# Nanobody swaps against a Rhodobacterales globin

The target is a globin domain-containing protein from Rhodobacterales.

Target sequence: MPLEPQQIDLIRESFDVLKKNPNRRSVEFYQAFFARAPEVKGMFREDLEGQGMRFLTTLSLIVGHLDRPEAIDSRLEELGHTHRAMGVTPEQFGPMGEALIEVLENALGEGFTAEARKAWEAGFAEISQFVIAKGGIGAD

Starting nanobody, numbered sequentially along the chain: QLQLVESGGGLVQAGGSLRLSCTASGSVFSMGWFRQGPGKEREFVAVIRWGDGRTYYVDSVKGRFTISRDNAKNTLYLQMNSLKSEDTAVYYCAALLALLSLELYWGKGTRVTVSS

Folding the sequences together gives this model.
């Protein structure tokens, strides 16, 4: 169930690469996300840095607790409730994960190994499932 | 920096109508209305997803309230018809700026009072 220590190391190492150019990666993330889910784009596309930086802030919190994920359970549950209230649906999480993988591939190139990819896919799937379930996203 | 500015509150008799507005100064994923009645917790009223226009309402206002948007004016609306005394509250505009954002952004609120 929890990620293995090697998987946590792979995620943190690759996330450190994203953090080297956070404004650029924020824009890239949202561009990739909008390409996959155009129905979710905001009213003003020029604020992609701001939207992406908020995503990276949440991702930083999650990555920082991968070895003790229960420490942020209440914060993730509250995030789930907020997102349910604001009309988020389960279908929106898949394209977000795909966009994140694309940004990692672009940032790391050949350094983004199959093992790192699997670690990120597993980690994102686990967080998405927790937020969806605990927030009641898609219920009713 | 995002700013949300509400307007349109006021005093109205039961059965009457009001239209609330909320203007956003930046990009949003979704926007909605919450309200806080006297002595009560803040509660969800309605939301619209900005990308596809999909709407959701709390049961107590379905059929009476309509949420809509004007992309050109960057403005969210709440048309409130057949108002009841229990709709009396401060109405708050709220925005989710991006998926997985940790916090909502809130307006200052606009007061609606429904008299019998």
């Amino acid at each position: 169930m929890p990620l293995e220590p090697q998987q946590i190391d792979l995620i943190r190492e690759s996330f450190d690469v994203l953090k080297k150019n956070p404004n650029r990666r924020s824009v890239e993330f949202y561009q990739a996300f909008f390409a996959r889910a155009p129905e979710v784009k905001g009213m003003f596309r020029e604020d992609l840095e701001g939207q992406g930086m908020r995503f990276l802030t949440t991702l930083s919190l999650i990555v920082g607790h991968l070895d003790r994920p229960e420490a942020i359970d209440s914060r993730l549950e509250e995030l789930g409730h907020t997102h349910r209230a604001m009309g988020v649906t389960p279908e929106q999480f898949g394209p977000m994960g795909e966009a994140l993988i694309e940004v990692l591939e672009n940032a790391l190139g050949e350094g983004f190994t199959a093992e790192a990819r699997k670690a990120w896919e597993a980690g994102f799937a686990e967080i998405s499932q927790f937020v969806i379930a605990k927030g009641g996203i898609g219920a009713d | 920096q995002l700013q949300l500015v509400e307007s349109g509150g006021g005093l109205v008799q039961a059965g009457g109508s009001l239209r609330l507005s909320c203007t956003a100064s930046g990009s949003v994923f979704s926007m909605g209305w919450f309200r806080q009645g006297p002595g009560k917790e803040r509660e969800f009223v309605a939301v619209i997803r900005w990308g596809d226009g999909r709407t959701y309402y709390v049961d107590s206002v379905k059929g009476r309230f309509t949420i809509s948007r004007d992309n050109a004016k960057n403005t969210l609306y709440l048309q409130m018809n057949s108002l009841k005394s229990e709709d009396t509250a401060v109405y708050y505009c709220a925005a989710l700026l991006a998926l997985l954002s940790l916090e909502l952004y809130w307006g200052k609120g606009t007061r609606v009072t429904v008299s019998s």

All structures and binding outcomes here are computed predictions, not measurements.

## L102H

Binder L102 rests against target T58 and L61. The histidine mutant is predicted to be a far worse binder than the starting parent. H102 keeps target T58 but trades L61 for L79, and a polar ring probably suits this leucine-lined patch poorly.

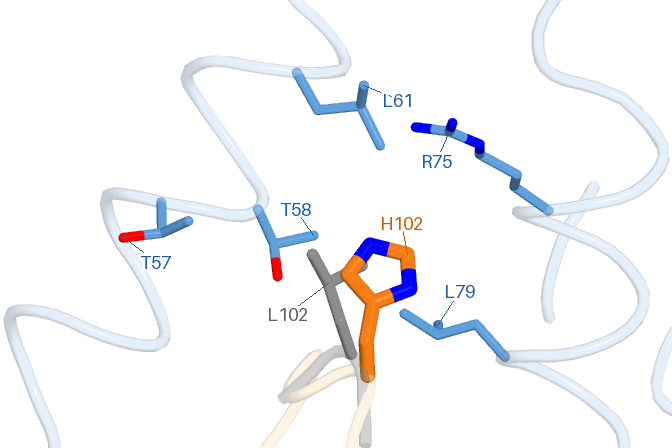
L102H, with the old side chain gray, the new one orange, and target residues including T58, L61 and L79 blue. Only one of the repeated predictions is pictured each time, with dashes for its possible hydrogen bonds; the text follows the consensus of the predictions, so the two can differ.

## S27L+F29A+S30V

Binder S27 touches target F44, F29 lies against target V40, V88 and Q92, and S30 hydrogen-bonds to the target's M86 backbone. The prediction places this mutant far below the parent.

The pose shifts: L27 meets target R45, A29 meets target F44, and V30 touches M86 without the hydrogen bond. Losing the aromatic ring or the hydroxyl at 30 could explain it, but the swaps aren't separated.

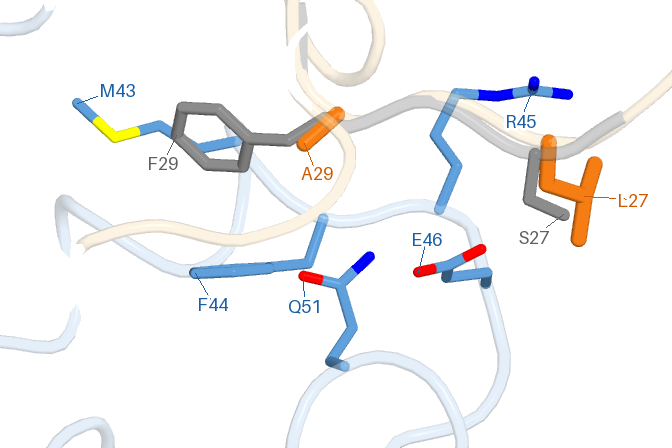
F29A and S27L near target M43, F44 and R45, with the old binder laid onto the new pose.

## L100G

Binder L100 reaches target F55, F93 and M96, while its backbone hydrogen-bonds to target T58 and H83. Think of this swap as a large predicted downgrade. No reliable pose emerges, which suggests that this parent needs the leucine to seat its loop.

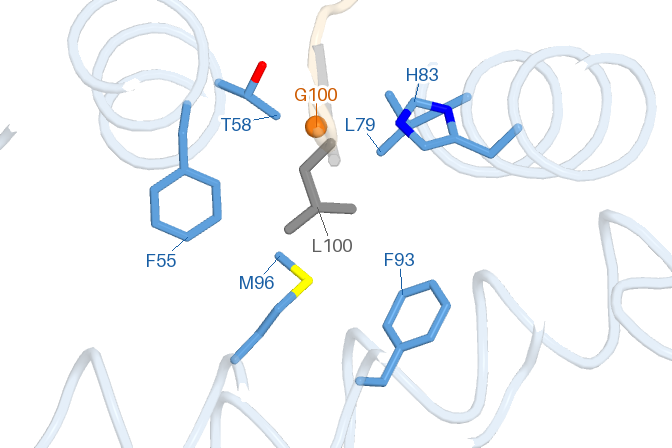
L100G among target F55, T58, H83, F93 and M96.

## L96F

Binder L96 sits against target H83 and M86. With phenylalanine in place, predicted binding falls sharply. The mutant has no convincing placement, perhaps because a rigid ring is too bulky for the space leucine fills.

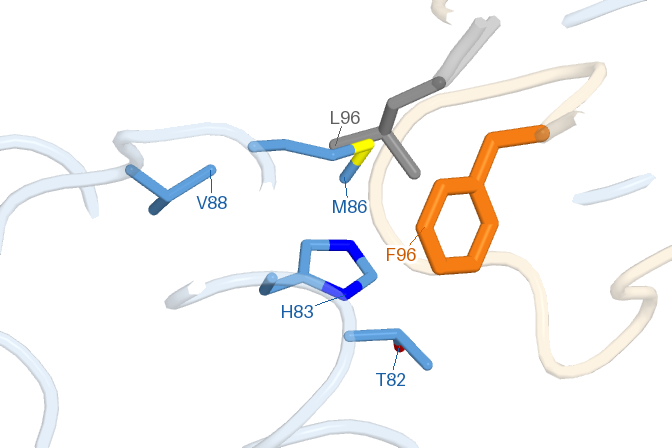
L96F beside target T82, H83, M86 and V88.

## G32W+D52N+Y56S

Binder G32 grazes target M86, D52 has no consistent partner, and Y56 leans on target G87. Modelled binding suffers badly, and the complex is left uncertain. Tryptophan crowding a glycine-sized space is a plausible cause, though the other swaps may contribute.

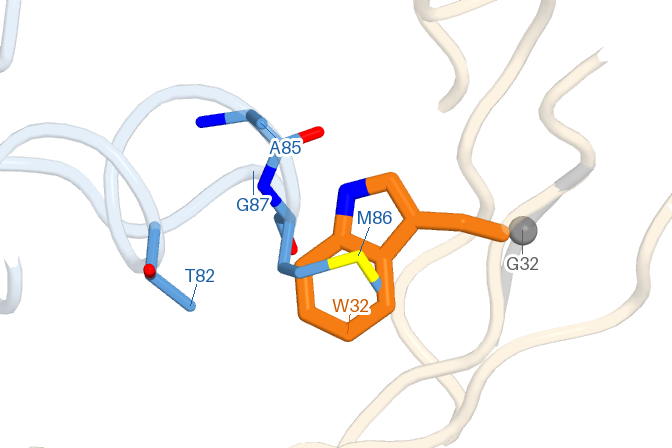
G32W near target A85, M86 and G87, with the mutant laid onto the parent's pose.

## G51Y+L97Y+A98M

Binder G51 skims target E39 and V40. Binder L97 touches target R54 and makes a backbone hydrogen bond to target Q51, which binder A98 also touches. With these swaps applied, binding is expected to be reduced.

Y51 now contacts target E39, V40 and M43 and hydrogen-bonds to Q92, while M98 reaches target Y30, F33 and F44. Y97 touches Q51 and R54 without the backbone bond. The interface gains contacts, so they don't readily explain the drop.

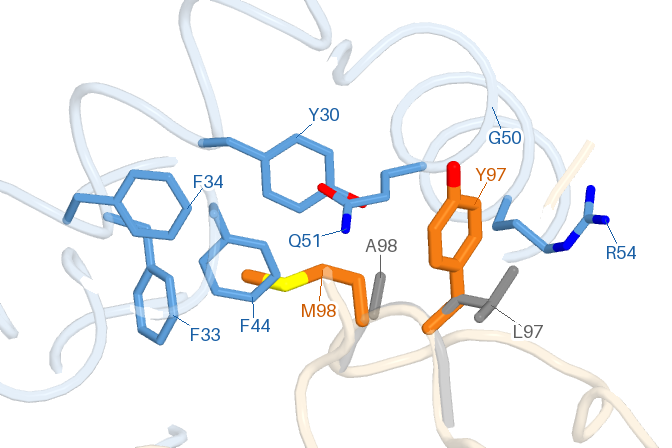
A98M and L97Y with target Y30, F33, F44, Q51 and R54.

## L99W

Binder L99 nestles among target F33, V88 and M96. Tryptophan gives what is predicted to be a much poorer binder. There is no dependable pose, and the likely reason is that the indole overfills this hydrophobic pocket.

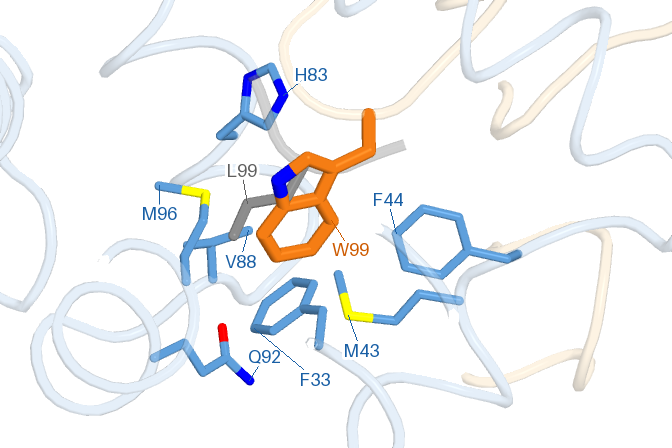
L99W among target F33, H83, V88 and M96.

## L96D

This swap puts aspartate where binder L96 meets target H83 and M86. The mutant lands far below the parent in the prediction, with no settled pose. Burying a charge here is probably costly. Taken with L96F, this suggests that both shape and nonpolar character matter.

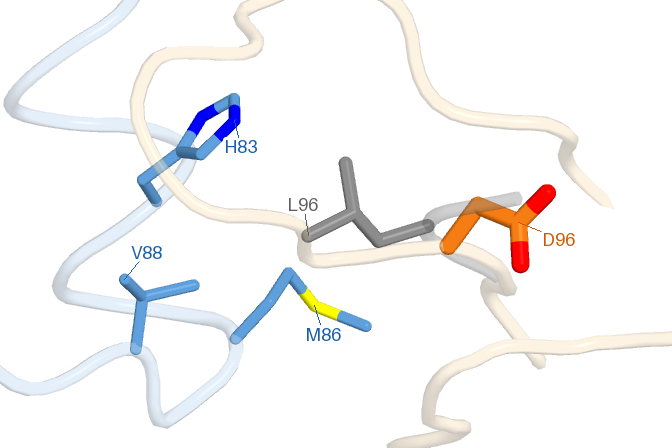
L96D near target H83, M86 and V88, with the mutant laid onto the parent's pose.

## S101G

Binder S101 only brushes target R54, T58, L79 and H83. Count glycine as a downgrade to predicted binding. G101 still brushes all but R54, while binder A98 picks up R54 and binder F34 loses target M86. These small changes explain little, though extra loop flexibility may be the cost.

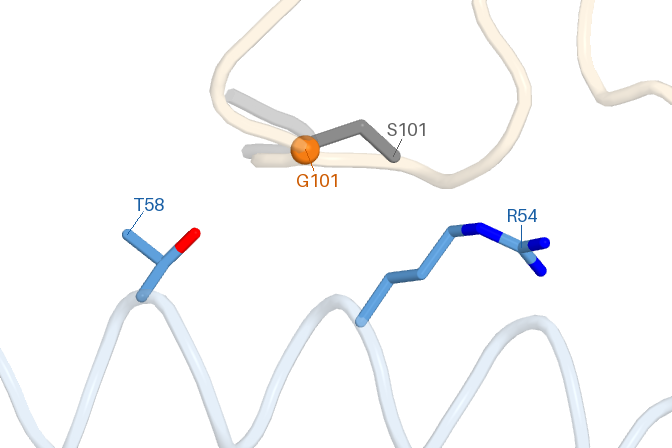
S101G beside target R54 and T58.

## S27N+Y56R+L99V

The parent is still the starting design, where S27 touches target F44, Y56 touches target G87, and L99 sits among target F33, V88 and M96. With these swaps in place, predicted binding rises, and the mutant becomes the parent.

N27 meets target E46, and V99 keeps leucine's partners. R56 hydrogen-bonds to the backbone of target R84 and A85, despite R84's like charge nearby. Those bonds may outweigh the repulsion, but no single swap can take the credit.

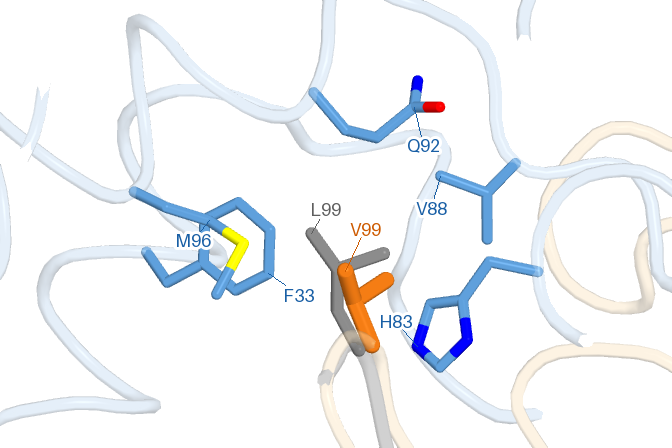
L99V among target F33, V88 and M96.

## L97P

In the new parent, L97 lies against target R54. Modelled binding improves with proline, so this swap is carried forward.

P97 keeps the R54 contact. Elsewhere, binder N27 reaches target Q51, and binder V28 gains packing and a backbone-to-backbone hydrogen bond with target M43, while binder F34 and F44 let go of target A85. Proline restricts the backbone and may hold the loop in a favorable shape.

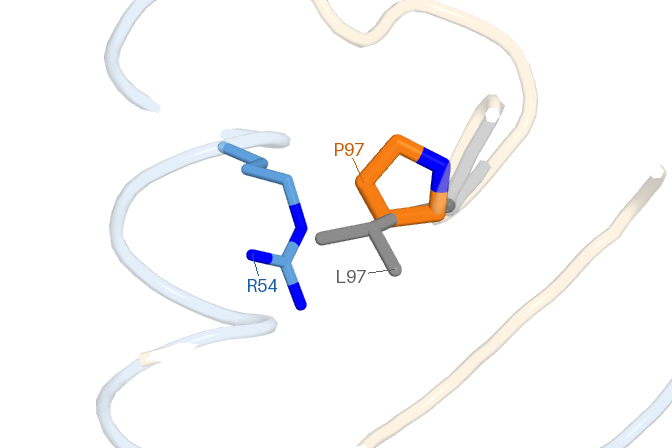
L97P beside target R54.

## L100G on the P97 parent

Binder L100 now packs only against target M96, with backbone hydrogen bonds to target T58 and H83. With glycine applied, binding is predicted to be roughly maintained, and the parent stays as it is.

G100 keeps both bonds, although binder V28 loses its bond to target M43. The same swap is very damaging in the starting design, so the intervening swaps presumably help the loop sit properly without this side chain.

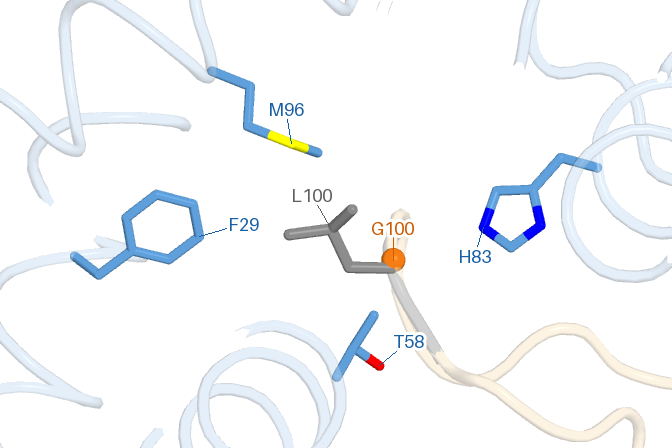
L100G with target T58, H83 and M96.

## G26D+R49N+W50T

Binder G26 grazes target M43, R49 touches target G87 and hydrogen-bonds to its backbone, and W50 covers target G42 and M43. The prediction is a far worse binder.

D26 sits near the like charge of target D47. N49 keeps the G87 bond, T50 touches only M43, and binder V28 loses its hold on M43. Repulsion and thinner packing are both plausible causes.

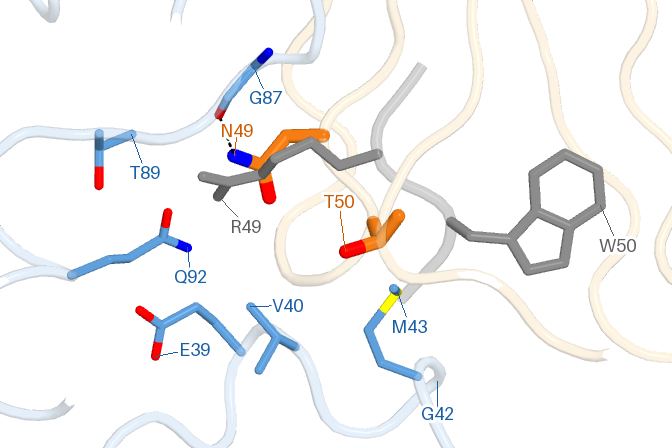
R49N and W50T near target G42, M43, G87 and T89.

## N27S+V28T+V99L

Binder N27 touches target F44 and Q51 and hydrogen-bonds to the R45 backbone. V28 holds target M43, and V99 sits among target F33, V88 and M96. The computed result puts this mutant below the parent.

S27 keeps only F44, T28 loses M43, and L99 has the same partners as valine. A looser grip around binder 27 and 28 may be responsible, although the fit at 99 could also matter.

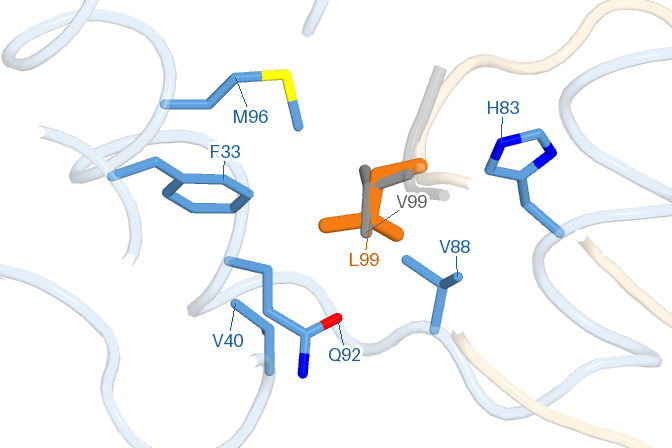
V99L among target F33, V88 and M96.

## V28W+S30W+L96E

Binder V28 and S30 hydrogen-bond to the backbones of target M43 and M86 respectively, and L96 contacts target H83 and M86. Read this combination as a severe predicted downgrade, with no trustworthy pose. An acid at 96 echoes L96D, but either tryptophan could also clash.

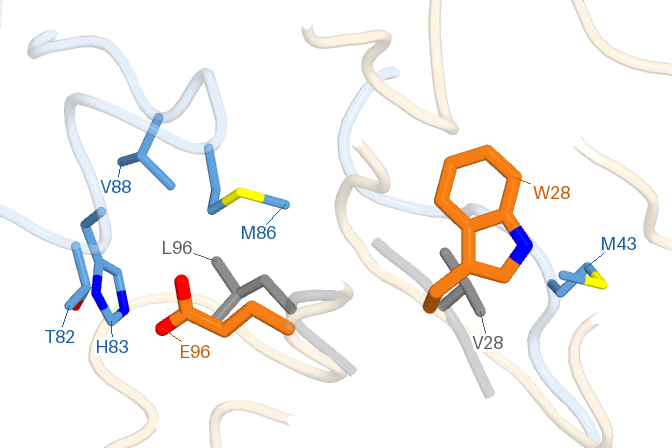
L96E and V28W near target M43, H83 and M86, with the mutant laid onto the parent's pose.

## V28A+S101A+Y105F

Binder V28 holds target M43, S101 skims target R54, T58, L79 and H83, and Y105 only just reaches R54. With these swaps in place, predicted binding rises, and all three are kept.

A101 and F105 both settle against target R54. A28 gives up the M43 bond and most of that contact, but binder M31 now meets M43, and binder N27 adds target G42 and a hydrogen bond to Q51. Nonpolar packing along the arginine side chain may help, as may the rearrangement near 28, though neither is isolated.

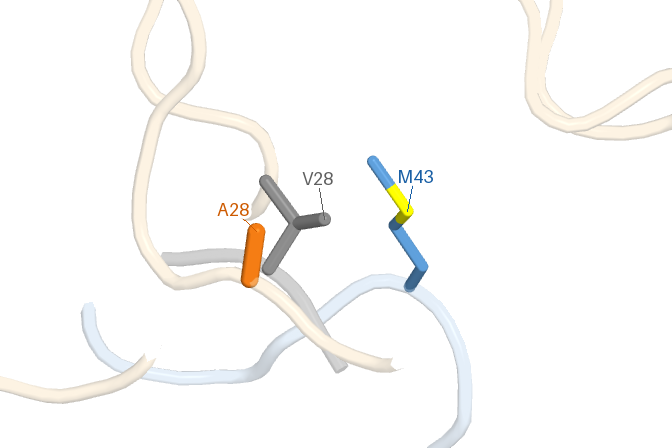
V28A beside target M43.

## What this target wants from a binder

The best design is S27N+V28A+Y56R+L97P+L99V+S101A+Y105F, which is predicted to bind far better than the start.

Its sequence: QLQLVESGGGLVQAGGSLRLSCTASGNAFSMGWFRQGPGKEREFVAVIRWGDGRTRYVDSVKGRFTISRDNAKNTLYLQMNSLKSEDTAVYYCAALPAVLALELFWGKGTRVTVSS

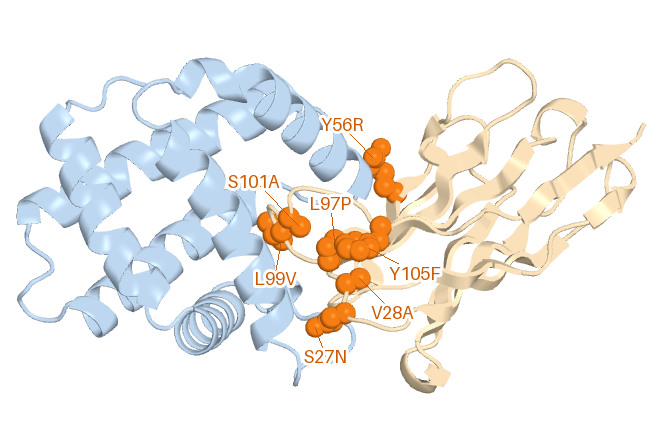
The whole final complex, with the target pale blue, the binder pale orange and the side chains that differ from the start as orange spheres.

The predictions favor a largely nonpolar loop across binder 96 to 105, with carefully sized side chains. That means leucine at 96 against target H83 and M86, a compact aliphatic residue such as valine at 99 among target F33, V88 and M96, and leucine at 102 by target T58. Proline at 97 is the only gain shown by a lone swap, and it joins binder A98, A101 and F105 around target R54. Binder 100 supplies backbone bonds to target T58 and H83. Leucine is the safer choice there, since glycine's effect depends on the parent.

Outside that loop, the favored design has N27 bonding to the target's M43 and F44 backbone and to Q51, F29 against target V40 and V88, and W50 on target M43. Binder S30, R49 and R56 hydrogen-bond to the target backbone between R84 and G87. Support for these choices comes from combined swaps, so each is less certain.

The predictions disfavor a ring or an acid at binder 96, tryptophan at 99, glycine at 101 and histidine at 102. More tentatively, they argue against tryptophan at binder 28, 30 or 32, shrinking binder F29 or W50, and placing an acid near target D47.